# A nanobody against the cupin domain of (S)-ureidoglycine aminohydrolase

An aspartate, set in a strand beside a tyrosine and close to a glutamate, distinguished the site examined here. The target was an (S)-ureidoglycine aminohydrolase cupin domain-containing protein from Pseudomonadota, possibly represented by a single domain, and the binder was a 121-residue nanobody. All structures and all effects of mutation were computed by prediction, and none was measured.

Target sequence: MTIQKFADVTTAELPSLDLPGIDALMKDFATQGTSGAPITFGMFRMSSGEPLAYDYEFDEYKLVLEGEIDVKDESGTTTTFTTGDVIQFAKGDKVVFSSASTGLAFYVAQR

Starting nanobody: QVQLQESGGGLVQAGGSLRLSCAASRSNLGGFRFNWYRQPPGMQRELVATIGAFGSTDYADSVKGRFTISRDRARNTVYLQMNSLKPEDTGVYYCNAYPDFYAESEREDYWGQGTQVTVSS

This is the structural model for those sequences.
């Protein structure tokens, strides 16, 4: 069987990254693919608090489903993404996530 | 602060097996990668195996096919299964936790105190 449903992903309870002062929640729901080219989808929520830094080792897209997520790149430029916006990340990107309030994103990553 | 406790080291004959454990003191280390390093007698510490925050694994060429790193998130424990052991695998094995997700102002890794593995010929 090649079709599988993952119900209610957008309302699922997400575990905390458990970093002091940082309000970030994330869950990978499924990984498929083989031979060094896996694909994973999940949900990420960034809320107000201390910013969250991450160094990408894979390509990823995030689609913002609600609210706002700010992303600062290595140049120091911060871009705000809101509902309907897609964020492209490439392997090697060093980014800092933040939000003035809260933002929820679906992501698909090559990992 | 994260505390790491290694266990499972010991004396074993060549060809034998050992499983090392690294128990972590904090319950949610989902944003951390875990590394096993070893320090052979009189030599520098070297990376043996790594398991990333998202489950990807990598190994030193000298141990590929013989060693397997794994992670039990429920028990906050990382394992190194070491099969077909050779005398050159002798050394002190260290567990290391390195944050893949971090605070911009602070990025700090953590080390265990090490466990001795001795492989006799």
């Amino acid at each position: 069987m090649t079709i599988q449903k993952f119900a209610d992903v957008t309302t699922a309870e997400l575990p905390s990254l458990d970093l002091p002062g940082i309000d970030a929640l994330m869950k990978d729901f499924a990984t498929q693919g083989t031979s060094g080219a896996p694909i994973t989808f999940g949900m990420f929520r960034m809320s107000s608090g201390e910013p969250l830094a991450y160094d990408y080792e894979f390509d990823e897209y995030k689609l913002v489903l609600e609210g706002e997520i700010d992303v600062k790149d290595e140049s120091g430029t911060t871009t705000t993404f809101t509902t309907g916006d897609v964020i492209q990340f490439a392997k090697g990107d060093k980014v800092v996530f933040s939000s003035a309030s809260t933002g929820l994103a679906f992501y698909v990553a090559q990992r | 602060q994260v505390q790491l406790q290694e266990s499972g080291g010991g004396l074993v004959q060549a060809g034998g097996s050992l499983r090392l454990s690294c128990a972590a003191s904090r319950s949610n280390l989902g944003g951390f990668r875990f590394n096993w390093y070893r320090q052979p007698p009189g030599m520098q510490r070297e990376l043996v195996a790594t398991i990333g925050a998202f489950g990807s694994t990598d190994y030193a060429d000298s141990v590929k096919g013989r060693f397997t790193i794994s992670r039990d998130r429920a028990r906050n424990t990382v394992y190194l299964q070491m099969n077909s052991l050779k005398p050159e695998d002798t050394g002190v094995y260290y567990c290391n936790a390195y944050p893949d997700f971090y605070a911009e102002s602070e990025r700090e890794d953590y080390w265990g105190q090490g466990t001795q593995v001795t492989v006799s010929s």

Numbering ran sequentially along each chain and followed no antibody scheme. Every mutation was in the binder, and each variant was built on and compared with the best design to that point, the current lead.

## The strand around target D55

The first variant, R107→K, altered a CDR3 arginine that formed a salt bridge with target D55. As a result, predicted affinity was lost, and the starting design remained the lead. Lysine kept the bridge, while binder R26 lost its hydrogen bond to the backbone of target D18. These contacts did not clearly explain the decline.

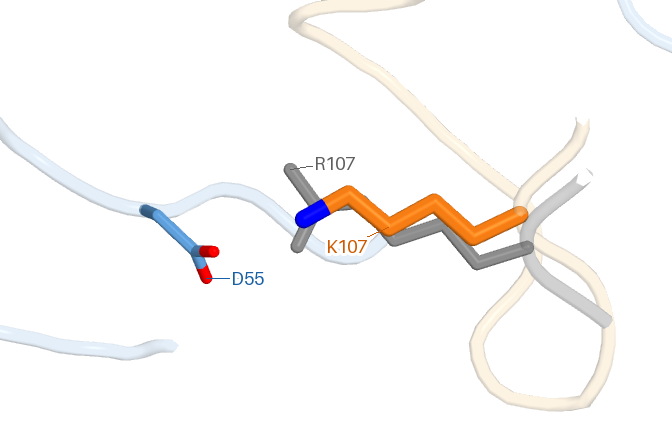
R107→K beside target D55, with the old side chain in gray, the new one in orange and target residues in blue. In every panel, a dashed line is a polar contact in that particular model; the description keeps to bonds found in a majority of the models.

G31→W/D100→V changed a CDR1 glycine with no consistent target contact and a CDR3 aspartate that only grazed target A53, Y54 and D55. In a word, predicted binding was better, and both mutations were carried forward. W31 lay against target L17 and M26 and hydrogen-bonded to the L17 backbone, while V100 met target Y54 and paired backbones with D55. Hydrogen bonds also appeared from the binder's A53 backbone to target E57 and from binder Y98 to target D55 and K94, although the R26 bond was lost. Covering a hydrophobic patch and removing a negative charge near D55 could each have helped, but their effects were not separated.

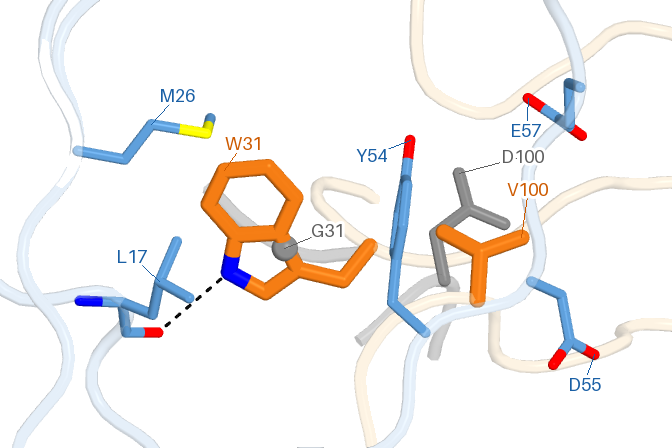
G31→W/D100→V with target L17, M26, Y54, D55 and E57.

P99→V/Y102→F also altered CDR3, where P99 brushed target D55. Y102 paired backbones with target A53, rested against A53 and D55, and hydrogen-bonded to D55. With this variant, binding was expected to fall far below that of the current lead. F102 kept everything except the hydrogen bond to D55, V99 made no lasting contact, and binder R33 settled against target E57. The missing hydroxyl, the loss of proline's constraint on the loop, or both may have been responsible.

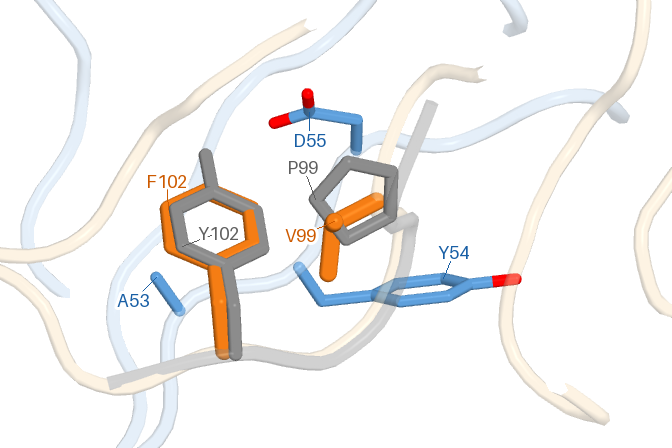
P99→V/Y102→F with target A53, Y54 and D55.

V100→Y enlarged the residue that touched target Y54 and paired backbones with D55. The mutation brought a large loss of predicted affinity and was not kept. Tyrosine reached target Y54 and E57 and hydrogen-bonded to E57, but the backbone pairing disappeared, as did the bond from binder W31 to target L17. The ring was probably too bulky to let the main chain sit against the strand.

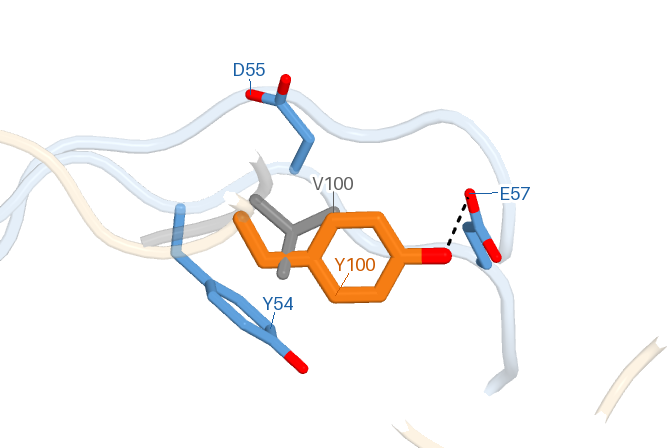
V100→Y with target Y54, D55 and E57.

## The hydrophobic surface and its rim

F101→M replaced a CDR3 ring that lay among target L17, M26, L52 and Y54. The prediction could be summed up as better, and this variant became the current lead. Methionine touched L17 and Y54, and binder V100 shifted its side-chain contact from target Y54 to E57. The contacts alone did not explain the gain, though a flexible hydrophobic chain may have fitted more easily beside W31, which used the same patch.

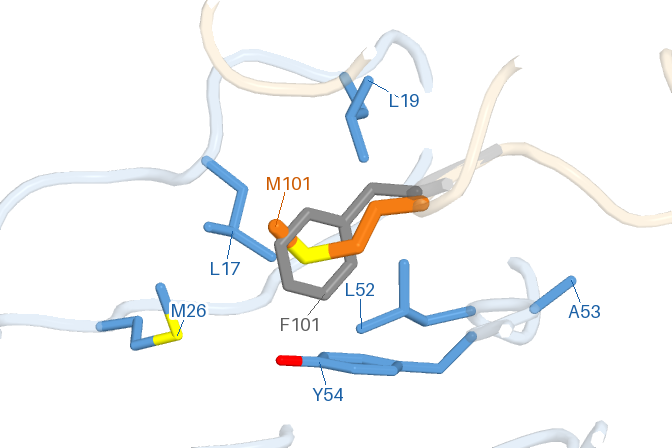
F101→M among target L17, L19, M26, L52, A53 and Y54.

E104→Y removed a CDR3 glutamate that formed a salt bridge with target K72. Binding was expected to decrease, so glutamate was retained. Tyrosine hydrogen-bonded to K72 and leaned on target V96. The lost charge pairing was one possible cause, and an awkward fit of the large ring was another.

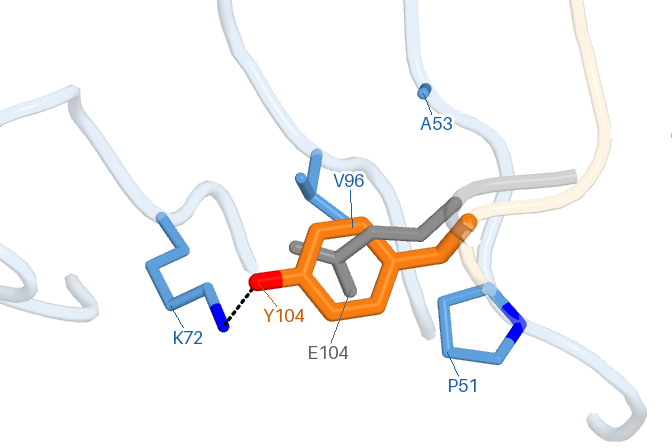
E104→Y with target P51, A53, K72 and V96.

A103→V enlarged a CDR3 alanine in marginal contact with target I22 and P51. Predicted affinity was neither gained nor lost, and the lead was unchanged. Valine made firmer contact with I22, but this small addition at the rim apparently counted for little.

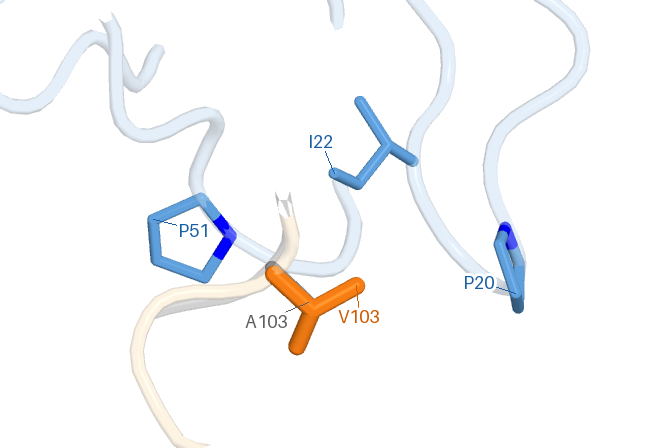
A103→V near target P20, I22 and P51.

F54→L altered the CDR2 phenylalanine that rested against target M26, F58 and R111. The modelled binding was far worse, and the mutation was discarded. Leucine still met F58 and R111 but no longer M26, and binder W31 lost both its packing and its hydrogen bond with target L17. The phenyl ring seemed to fill this surface in a way that also held CDR1 in position.

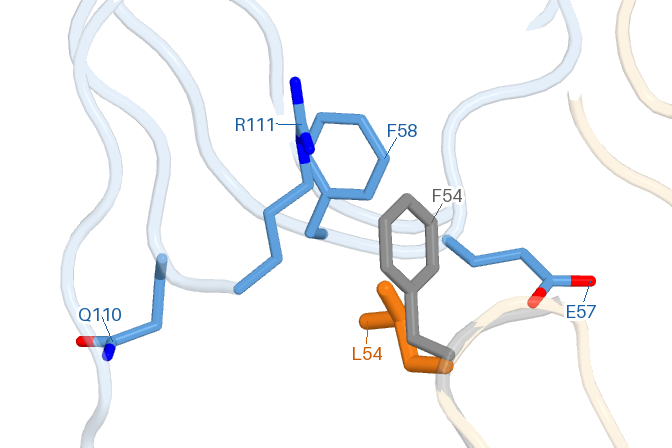
F54→L with target E57, F58, Q110 and R111, the old binder laid onto the new pose.

R33→A/F54→H changed the same phenylalanine together with a CDR1 arginine that formed a salt bridge with target E57. Binding was expected to drop relative to the current lead, which stayed in place. A33 scarcely reached E57. H54 kept contact with target F58 and R111 and hydrogen-bonded to R111, but lost M26. Either mutation could have been costly, although the decline was milder than with leucine, which suggested some value in a flat ring at binder position 54.

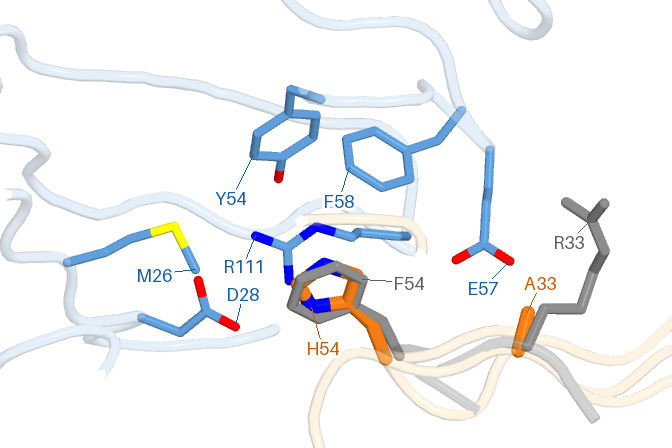
R33→A/F54→H with target M26, D28, Y54, E57, F58 and R111.

## The acidic pair and the edge near target P51

Y102→R replaced the tyrosine that paired backbones with target A53, lay against A53 and D55, and hydrogen-bonded to D55. As a result, predicted affinity was gained, and arginine was carried forward. R102 preserved the backbone pairing and packing with A53 and formed a salt bridge with D55, against which binder Y98 now also rested. Arginine probably suited the position because its long stem could cover the alanine while its charged tip met the carboxylate.

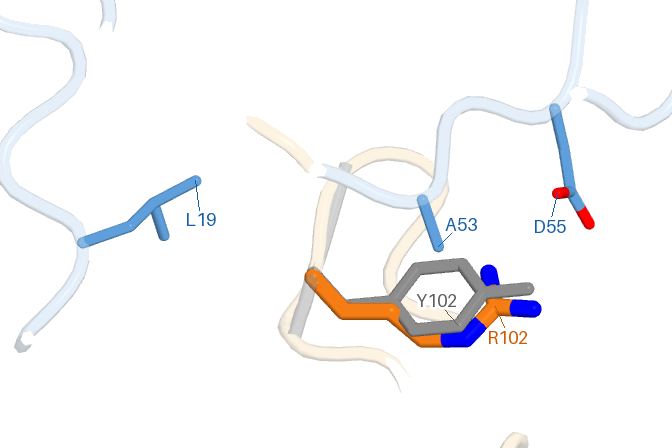
Y102→R with target L19, A53 and D55.

R33→E/A103→S changed the arginine bridged to target E57 and the alanine that skimmed target I22 and P51. The one-word summary of this prediction was worse, and neither mutation was kept. E33 placed a negative charge close to E57, while S103 only grazed target I22, P51 and A53. Repulsion between the glutamates was the likelier cause, though it was not tested separately.

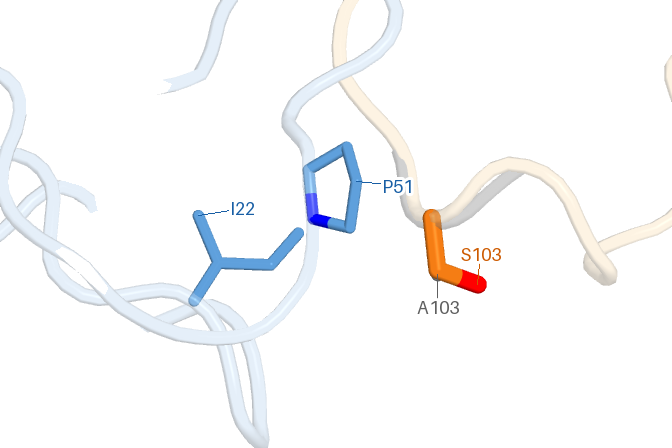
A103→S, from the R33→E/A103→S variant, near target I22 and P51.

A103→V was then tried on the lead containing R102, where the alanine still sat loosely beside target I22 and P51. Binding was expected to stay level, and alanine remained. Valine contacted target P20 and I22, and binder R33 lay against target E57. Extra hydrophobic contact at this edge again seemed to bring no net benefit.

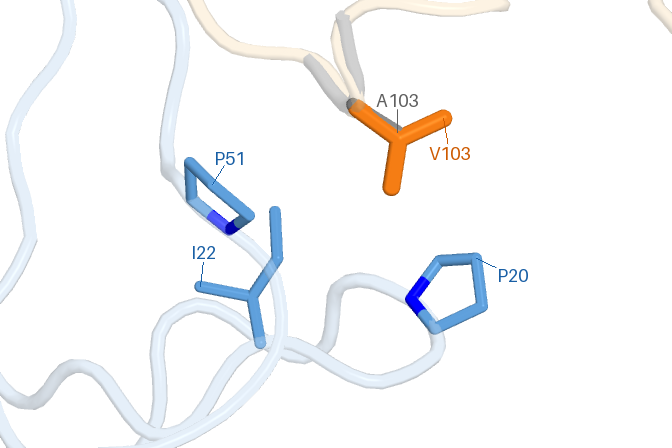
A103→V in the R102 background, near target P20, I22 and P51.

E104→P replaced the glutamate, which at this stage bridged to target K72 and touched V96. The mutation left predicted affinity about where it was and was not adopted. Proline gave up those contacts and rested on target P51. The salt bridge therefore appeared replaceable, and the earlier decline with tyrosine may have owed more to bulk than to lost charge.

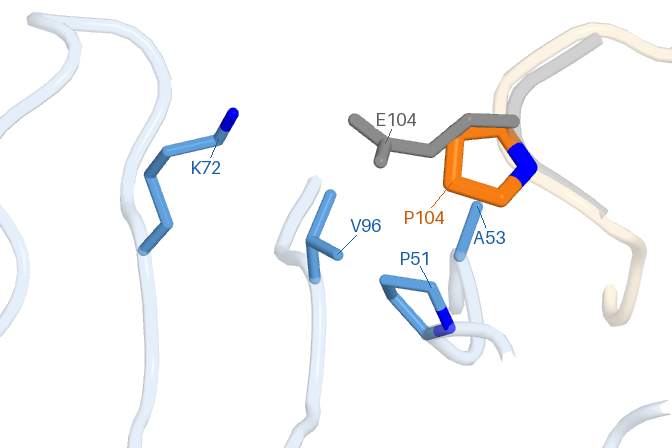
E104→P with target P51, A53, K72 and V96.

## CDR1 against the acidic loop residues

N28→H altered a CDR1 asparagine that hydrogen-bonded to target D18. The predicted effect was best described as neutral, and the lead stood. Histidine lay against D18 without the hydrogen bond, suggesting that this bond contributed little or was readily exchanged for packing.

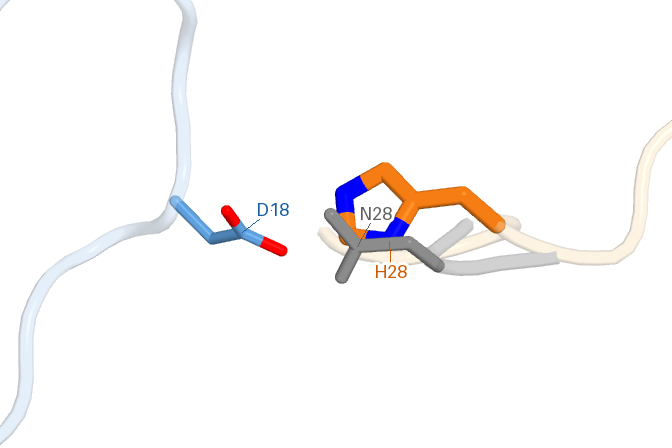
N28→H beside target D18.

N28→D put a carboxylate in place of the same amide partner of target D18. Binding was expected to remain level with the current lead, so asparagine stayed. The new aspartate had only slight contact with D18. It could presumably keep clear of the like charge, as would be expected at a loosely held edge.

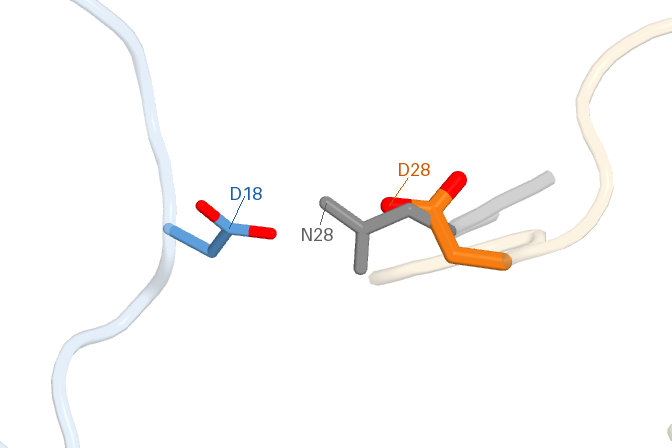
N28→D beside target D18.

R33→Q removed the positive charge from the binder's salt bridge with target E57. Affinity was predicted to be neither gained nor lost, and arginine was retained. Glutamine hydrogen-bonded to E57. A neutral donor thus seemed sufficient, whereas the less favorable variants containing alanine or glutamate here had offered E57 no such partner.

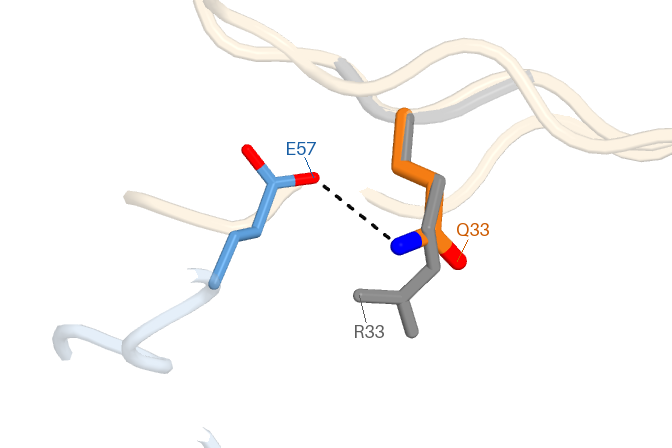
R33→Q beside target E57.

## CDR3 and CDR2 across the center of the site

V100→Q/R102→W changed the valine that paired backbones with target D55 and touched E57, along with the arginine that held target A53 and bridged to D55. In brief, predicted binding was far worse, and the lead was unchanged. The backbone pairings survived, Q100 added a hydrogen bond to the D55 backbone, and W102 lay against A53 and D55 without a salt bridge. Binder R107 bridged to D55 instead, and R33 rested on target E57. However, binder Y98 lost its hold on D55, and the binder's A53 backbone lost its bond to E57. Disruption of this polar network plausibly explained the loss, but neither mutation could be singled out.

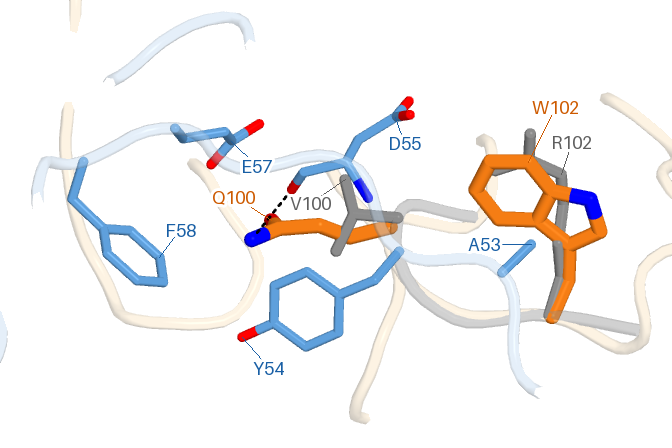
V100→Q/R102→W with target A53, Y54, D55, E57 and F58.

V100→S/R102→Y replaced the same valine, beside target D55 and E57, and the same arginine, beside A53 and D55. Binding was expected to decrease sharply, and both mutations were dropped. The backbone pairings again held, with S100 hydrogen-bonding to E57 and Y102 to D55. Binder R33 switched its salt bridge from E57 to D55, coming close to the like charge of target K94, and binder Y98 lost D55. Tyrosine at 102 had served in earlier leads without so large a deficit, so serine probably added to the cost of losing arginine.

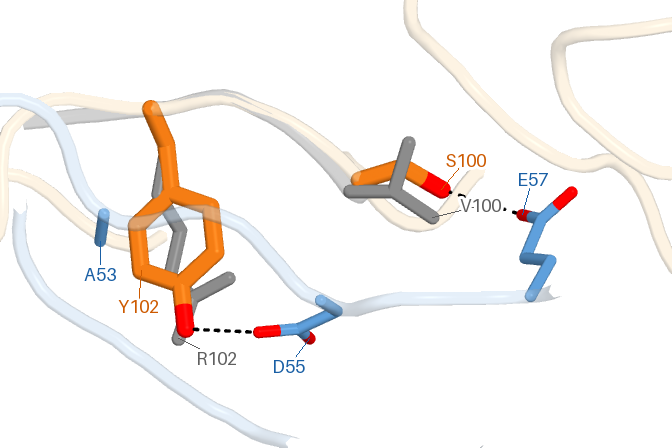
V100→S/R102→Y with target A53, D55 and E57.

F54→Y/Y98→N altered the CDR2 ring lying against target M26, F58 and R111, and the CDR3 tyrosine that rested on target D55 and hydrogen-bonded to D55 and K94. As a result, predicted affinity was lost, and the variant was not kept. The binder's new Y54 retained F58 and R111 but lost M26, as leucine and histidine had. N98 made no sustained contact, probably because it was too short. Either change could have accounted for the decline.

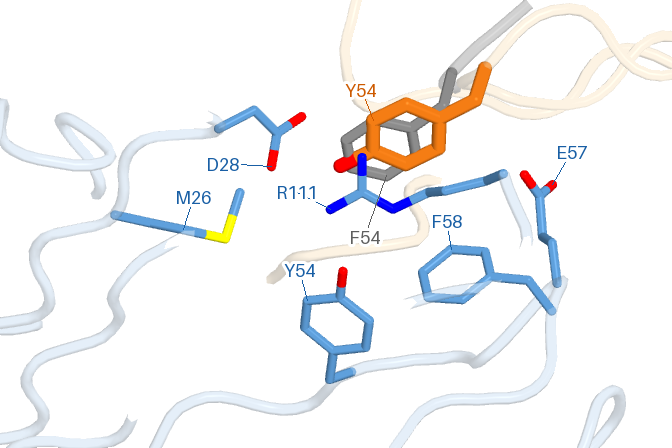
F54→Y, from the F54→Y/Y98→N variant, with target M26, D28, Y54, E57, F58 and R111.

## The assembled interface

The best design overall carried G31→W/D100→V/F101→M/Y102→R. Its interface was modelled with confidence, and its predicted binding was far better than that of the starting nanobody.

Final nanobody: QVQLQESGGGLVQAGGSLRLSCAASRSNLGWFRFNWYRQPPGMQRELVATIGAFGSTDYADSVKGRFTISRDRARNTVYLQMNSLKPEDTGVYYCNAYPVMRAESEREDYWGQGTQVTVSS

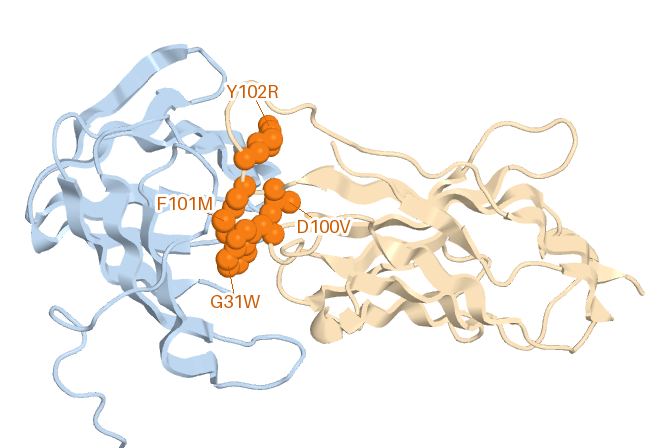
The whole final complex, with the target in pale blue, the binder in pale orange and side chains that differ from the start as orange spheres.

The predictions favored a binder that paired its CDR3 backbone with target A53 and D55, through positions 102 and 100, and supplied D55 with polar partners. Arginine was preferred at binder position 102, with Y98 reaching both D55 and target K94. Position 100 did best with a compact hydrophobic valine. Tyrosine there was strongly disfavored, as were the variants containing glutamine or serine and the one that removed P99 together with the hydroxyl at 102.

On the hydrophobic surface, the favored arrangement placed binder W31 and a flexible M101 over target L17 and M26, with binder F54 spanning target M26, F58 and R111. Every replacement of that phenylalanine lost the M26 contact and belonged to a variant with weaker predicted binding. Target E57 appeared to want a hydrogen-bond donor at binder position 33, either arginine or glutamine.

At the rim, binder positions 28 and 103 tolerated modest changes without predicted benefit, and position 104 accepted glutamate or proline. The predictions argued against tyrosine at 104, lysine in place of R107, an acidic side chain facing target E57, and any change that pulled the binder's backbone or Y98 away from target D55.